How does a small protein grip a surface whose few greasy side chains lie among charged ones? Our site, on a gamma-butyrobetaine hydroxylase-like N-terminal domain-containing protein, posed that problem. Its strands and loops mixed leucine and isoleucine with lysine, arginine and acidic residues, and any polar group that a binder took from water would need a new partner.

The target sequence was: MLSNDLASAGVSAMPSPPKLRQLERRETDMVLRWKDDSEHTLTYVEMRYWCPCANCKPRREVASRAKALRDEIDRLRNEKPKAENVGGYGIRFTFNSGCNSGIWSTDRLHAIATGSPEPDSL

Our starting minibinder, 68 residues long, was: SEEELIALLREILKQAGPGVYDYEDGEVNWDKLSPEQRRIVQYVKDRMSPEAFKKAVQDVAINMHADQ

Predicted starting complex, target first:
Amino acid sequence: MLSNDLASAGVSAMPSPPKLRQLERRETDMVLRWKDDSEHTLTYVEMRYWCPCANCKPRREVASRAKALRDEIDRLRNEKPKAENVGGYGIRFTFNSGCNSGIWSTDRLHAIATGSPEPDSL
Amino acid sequence: SEEELIALLREILKQAGPGVYDYEDGEVNWDKLSPEQRRIVQYVKDRMSPEAFKKAVQDVAINMHADQ
């Protein structure tokens, strides 16, 4: 018995990520506070690695390139990024060094912060 | 001034804590404000456009500790 159309409601069978209430930029990491009262911490090292930009995503797809990306990020200063609201698209985070002008959806922030197994599949 | 109104809003939302505002919708949870806090936030809201108020709440939500 299917009380709803799975073709149109397939996404609704999985819990939706919570909506973002607030973020707090600390010296080395960011605290994300969600409307479901959960709270997560995300380091700037991981934010740089998981940048959604077109330069970073292909590098994560090959193990040796991902390692090189990690090594590059480890050499950068651990700096607090600027955060800018980008209309209905998300939040742009800008670091003073490295390639870090990606625009993050709140769903991607949640996926990375909670250790989602396939964050780039979003 | 609008700058003074935004500063007042930021201070009240800081006192009230992160449970009373949200980035995603740019809204204030009025039920979680004290009566005094509600009066102040309403005073600010009444003196700016709906778009300016929403943006001010969103900016607070992502920049609460920017000048720590």

Every structure and binding effect here came from computation, not from measurement.

The binder met the target with a loop around its residues 18 to 25, and with the end of its third helix and the tail beyond. At each step, a script made one or more swaps in the parent sequence, meaning the best design so far.

## Step 1: D22Y

We began with D22Y, in the binder's loop. D22 lay against target R21 and K35, forming a salt bridge with the lysine. The variant was predicted to be a weaker binder than the parent sequence. It could not be placed reliably, but losing a negative charge beside basic residues was a plausible cause.

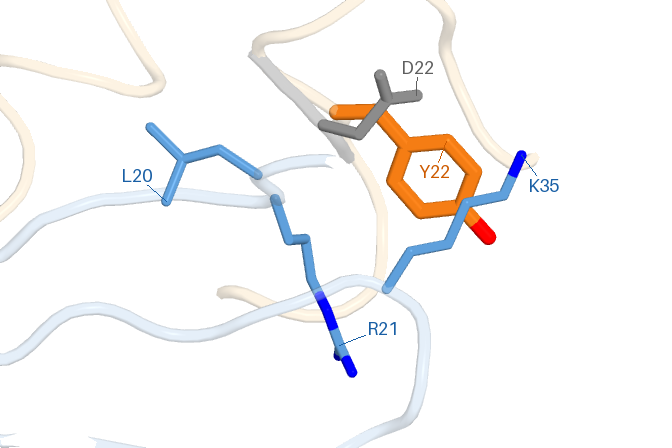
Binder swap D22Y near target L20, R21 and K35, with the old side chain gray, the new one orange and target residues blue. Dashes in these pictures mark polar contacts in a single prediction; the discussion ignores those that don't recur across predictions.

## Step 2: G19D, Y23L, Q58T

Next came G19D, Y23L and Q58T together. In the loop, G19 had no lasting contact, while Y23 nestled against target L20, N85, I91 and T106. Y23 also hydrogen-bonded to target N85 and the G90 backbone, and paired its own backbone with target L20 and R21. Q58, in the third helix, hydrogen-bonded to target N85.

Predicted binding deteriorated sharply. With no trustworthy structure, the blame could not be divided.

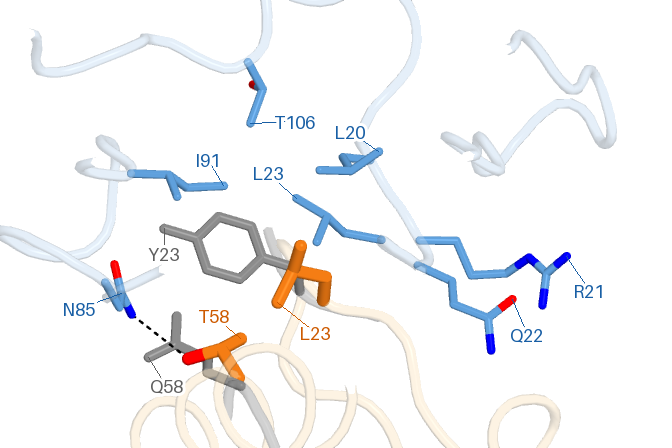
Binder swaps Y23L and Q58T, with target L20, N85, I91 and T106.

## Step 3: Y23L

Y23L was then tried alone, replacing the ring that lay against target L20 and I91. The bottom line was much poorer predicted binding, so this swap was damaging by itself. The new contacts were uncertain, but leucine probably could not fill the space of a flat aromatic ring.

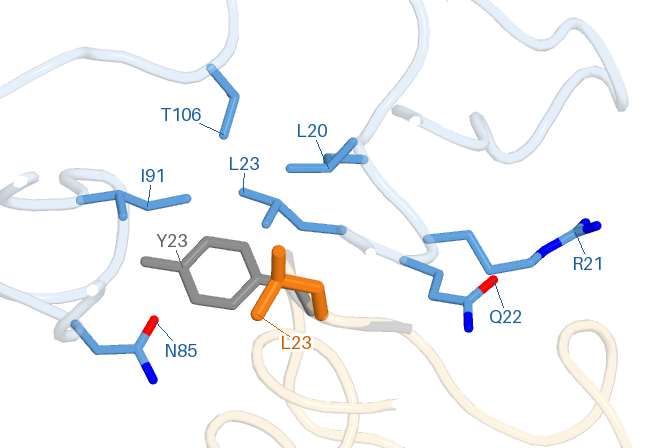
Binder swap Y23L among target L20, R21, N85, I91 and T106.

## Step 4: K55R, H65N

K55R changed a third-helix residue with no lasting target contact, and H65N changed a tail residue resting on target E24. The modeled complex suggested that the pair tightened binding, and both were carried forward. R55 still found no steady partner and N65 only grazed target E24, so the contacts did not explain the gain.

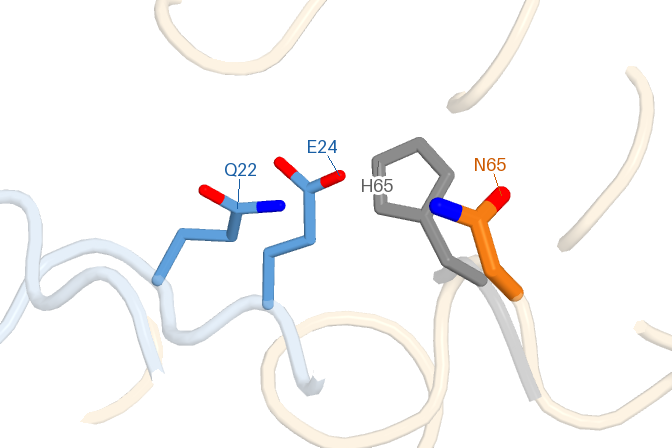
Binder swap H65N beside target Q22 and E24.

## Step 5: D22Y

D22Y came up again in the new parent sequence, where D22 still bridged to target K35. This variant was predicted to be a far weaker binder. The tyrosine lay against target R21 and K35, but without the salt bridge. Nearby, binder D25 lost its own bridge to K35, and binder E24 lost a hydrogen bond to the target L20 backbone and its packing against T106. Apparently the aspartate both supplied charge and helped seat the loop.

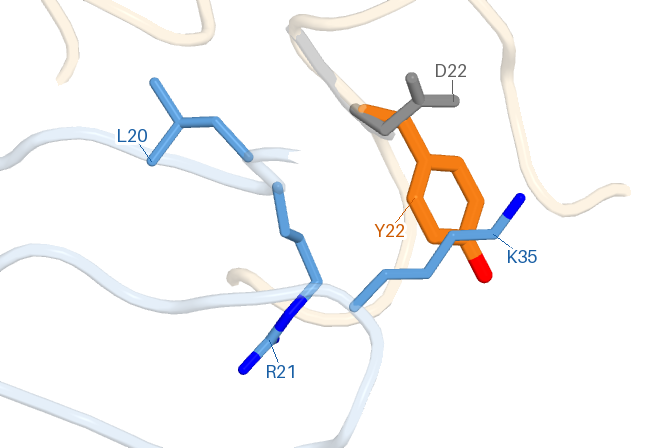
Binder swap D22Y, shown with target L20, R21 and K35.

## Step 6: D25L, A61Q

Here D25L was paired with A61Q. Loop residue D25 formed salt bridges with target K19 and K35, while A61, in the third helix, shared a backbone hydrogen bond with target L23. Computed binding deteriorated greatly, and no dependable arrangement emerged. Either the lost charge or extra bulk beside that backbone bond could have been responsible.

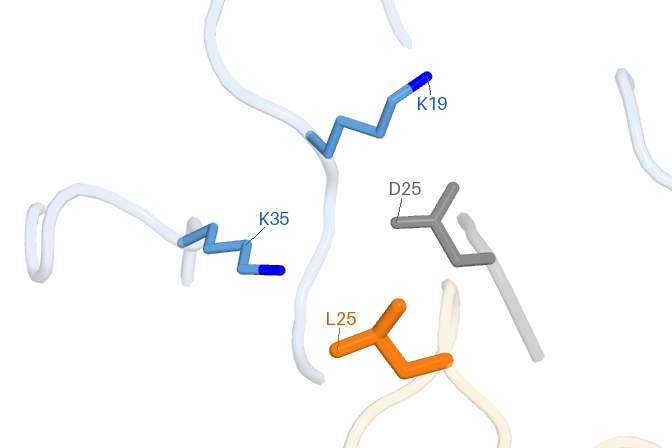
Binder swap D25L beside target K19 and K35.

## Step 7: I62M, Q68Y

This step combined I62M and Q68Y. I62, in the third helix, sat against target L23, A83, E84, N85 and I91, whereas the terminal Q68 had no regular partner. The prediction came down to much poorer binding. The geometry was unresolved; flexible methionine may have fitted less snugly than branched isoleucine, though neither swap was tested alone.

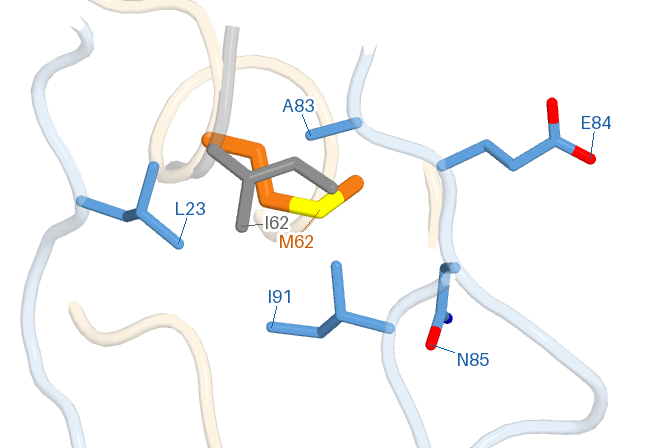
Binder swap I62M among target L23, A83, E84, N85 and I91.

## Step 8: Y23F, A61V, I62F

Y23F, A61V and I62F changed both parts of the interface. Binder Y23 and I62 each touched target N85 and I91, and A61 bonded to the target L23 backbone. Modeling suggested that binding loosened greatly, and it gave no reliable placement. Larger side chains at 61 and 62 might have crowded the target, but this step could not separate that from losing the tyrosine hydroxyl.

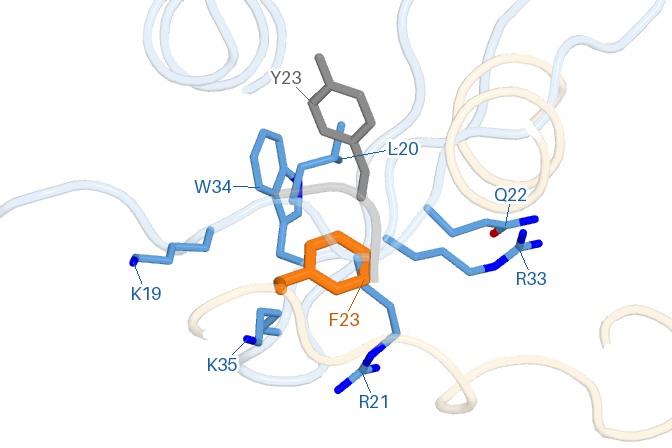
Binder swap Y23F, with the variant laid onto the earlier design's pose, near target K19, L20, R21 and K35.

## Step 9: Y23M, A61F

Y23M replaced the ring beside target L20 and I91, and A61F replaced the alanine bonded to target L23. The variant was expected to bind far more weakly than the parent sequence. Its contacts could not be assigned. A missing ring at 23 and excess bulk at 61 were both reasonable suspects.

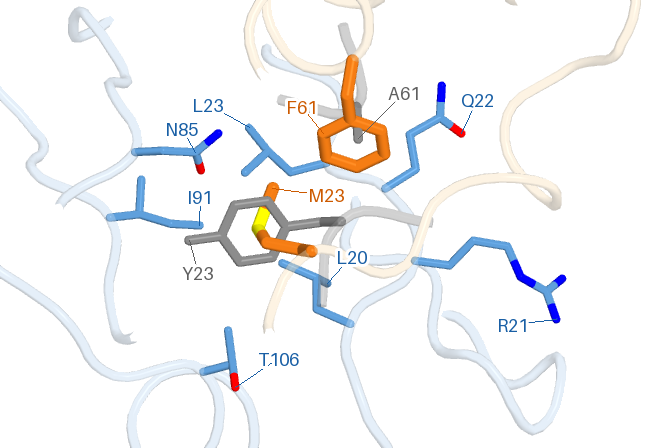
Binder swaps Y23M and A61F, with target L20, L23, N85 and I91.

## Step 10: G19R

G19R put a long, positive side chain on a loop position that only brushed target R21. Predicted binding improved, and the swap joined the parent sequence. R19 formed a salt bridge with target D37. It also came close to the like charge of target R21, but the attraction presumably outweighed that repulsion.

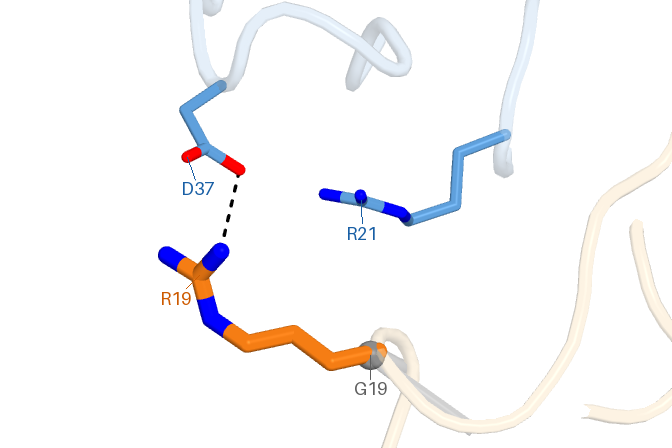
Binder swap G19R with target R21 and D37.

## Step 11: Y21F, D22G, N63F

Then came Y21F, D22G and N63F. In the loop, Y21 touched and hydrogen-bonded to target Q22, and D22 bridged to target K35. In the tail, N63 hydrogen-bonded to target R25 and the A83 backbone. The upshot was far poorer predicted binding, with no credible structure. Losing D22 fitted the earlier pattern, although the other swaps also removed polar groups.

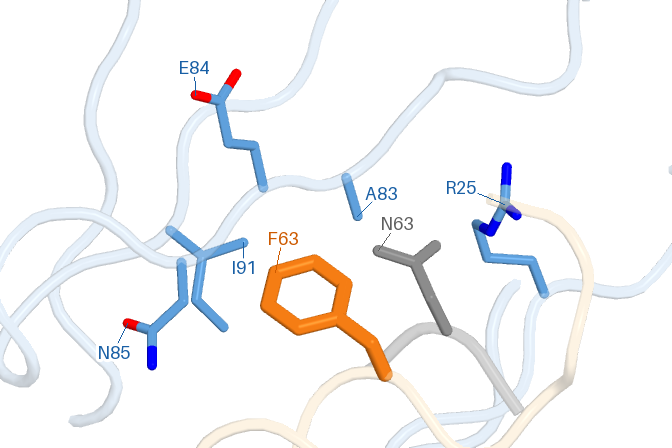
Binder swap N63F near target R25, A83, E84 and N85.

## Step 12: D22Y, Y23D

D22Y and Y23D made neighbors trade places: the acid facing target K35 and the ring facing target L20 and I91. The model indicated much looser binding and left the contacts unsettled. The loop's composition was unchanged, so charge and ring probably each mattered in its own location.

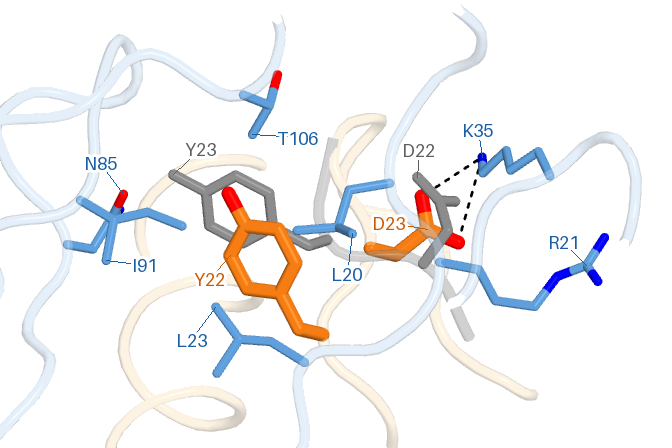
Binder swaps D22Y and Y23D, with target L20, R21, K35, N85 and I91.

## Step 13: M64P

M64P altered a tail residue that had no persistent target contact. The variant was predicted to be a stronger binder and became the parent sequence. P64 settled against target Q22. Binder D67 gained a backbone hydrogen bond to target R25 and a salt bridge with target K80, while binder N63 let go of the target A83 backbone. Proline restricts backbone motion, and it may have steered the tail toward these partners.

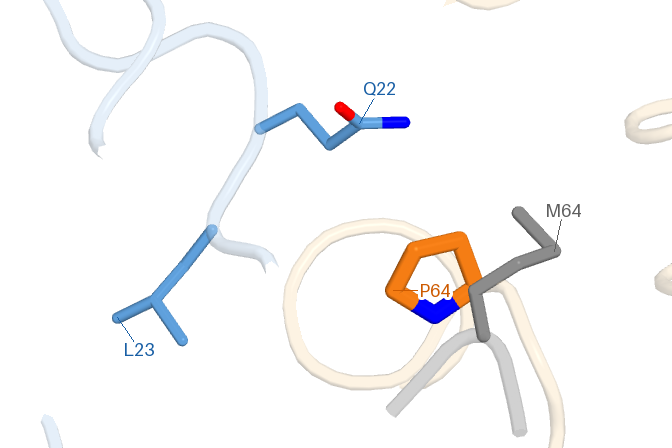
Binder swap M64P beside target Q22 and L23.

## Step 14: Y23N, D59Q, Q68E

Y23N, D59Q and Q68E arrived together. Y23 held its usual place against target L20 and I91, helix residue D59 skimmed target N85, and the Q68 backbone now hydrogen-bonded to target R25. Computed binding deteriorated severely. No clear placement emerged, but a small polar residue at 23 seemed the likeliest problem, given what Y23L had done alone.

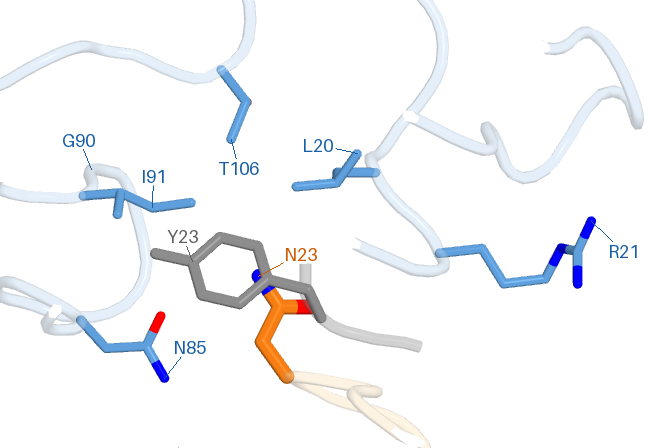
Binder swap Y23N among target L20, N85, G90, I91 and T106.

## Step 15: E24W

E24W changed the binder's loop glutamate, which lay against target K19 and T106 and hydrogen-bonded to T106 and the L20 backbone. On balance, predicted binding was about the same, and the parent sequence stayed. W24 kept the K19 contact and backbone pairing with L20 but lost the rest, and binder D25 lost its bridge to target K19. The broad ring may have compensated, although the contacts did not establish that.

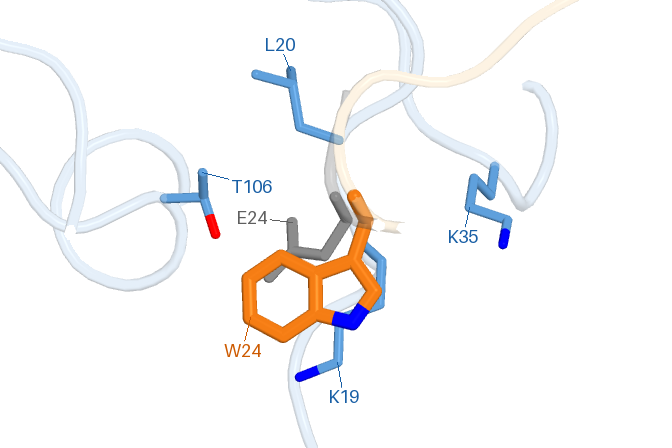
Binder swap E24W with target K19, L20, K35 and T106.

## Step 16: Y21F, Y23F, Q68N

This step made Y21F, Y23F and Q68N. Y21 hydrogen-bonded to target Q22, Y23 to target N85 and the G90 backbone, and the Q68 backbone to target R25. The modeled complex suggested tighter binding, and all three swaps were kept.

F21 left target Q22 and only brushed R21. F23 gave up the hydroxyl's bonds but retained its packing and backbone pairing, and N68 kept the bond to target R25. Binder P18 now met target R33, and binder R19 leaned on target R21. Binder D22 traded packing against R21 for a salt bridge, while I62 lost touch with target A83.

The loop may have resettled favorably, though no single swap could be credited. The hydroxyl at 23 was evidently dispensable here, which cast suspicion on A61V or I62F in step 8.

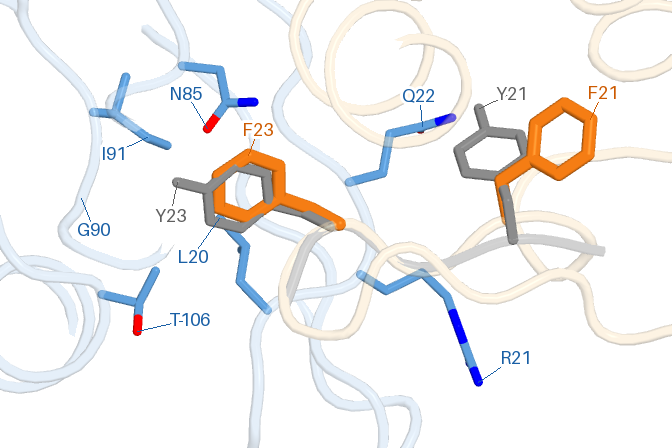
Binder swaps Y21F and Y23F, with target L20, R21, Q22, N85 and I91.

## The design and its lessons

The best design came from step 16 and was predicted to bind far better than the start. It carried G19R, Y21F, Y23F, K55R, M64P, H65N and Q68N.

Its sequence was: SEEELIALLREILKQAGPRVFDFEDGEVNWDKLSPEQRRIVQYVKDRMSPEAFKRAVQDVAINPNADN

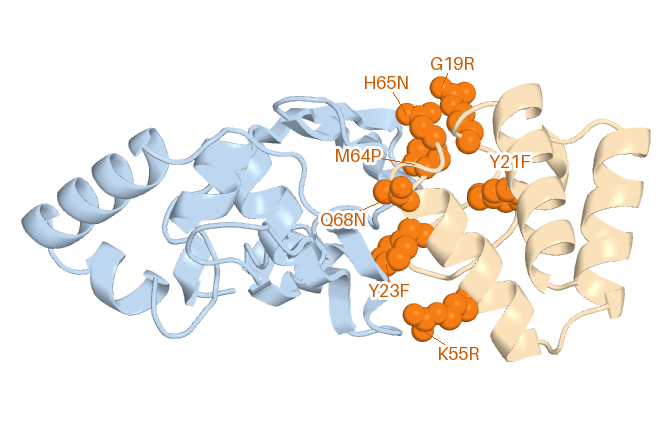
The whole final complex, with the target pale blue, the binder pale orange and side chains that differ from the start as orange spheres.

So what did this target want? The predictions favored a binder loop that paired its backbone with target L20 and R21 and set an aromatic ring at position 23 against L20, N85, I91 and T106. Around that ring, they favored complementary charges: aspartate at 22 for target R21 and K35, arginine at 19 for target D37 and, less certainly, aspartate at 25 for target K19 and K35. Binder position 24 accepted either glutamate or tryptophan.

In the helix and tail, they favored proline at 64 and, on evidence from combined swaps only, a small alanine at 61, a branched isoleucine at 62 and a polar asparagine at 63. The changes to avoid, by these predictions, were removing the ring at 23, neutralizing the aspartates facing the target's lysines and, probably, adding bulk where the helix met the target's strands.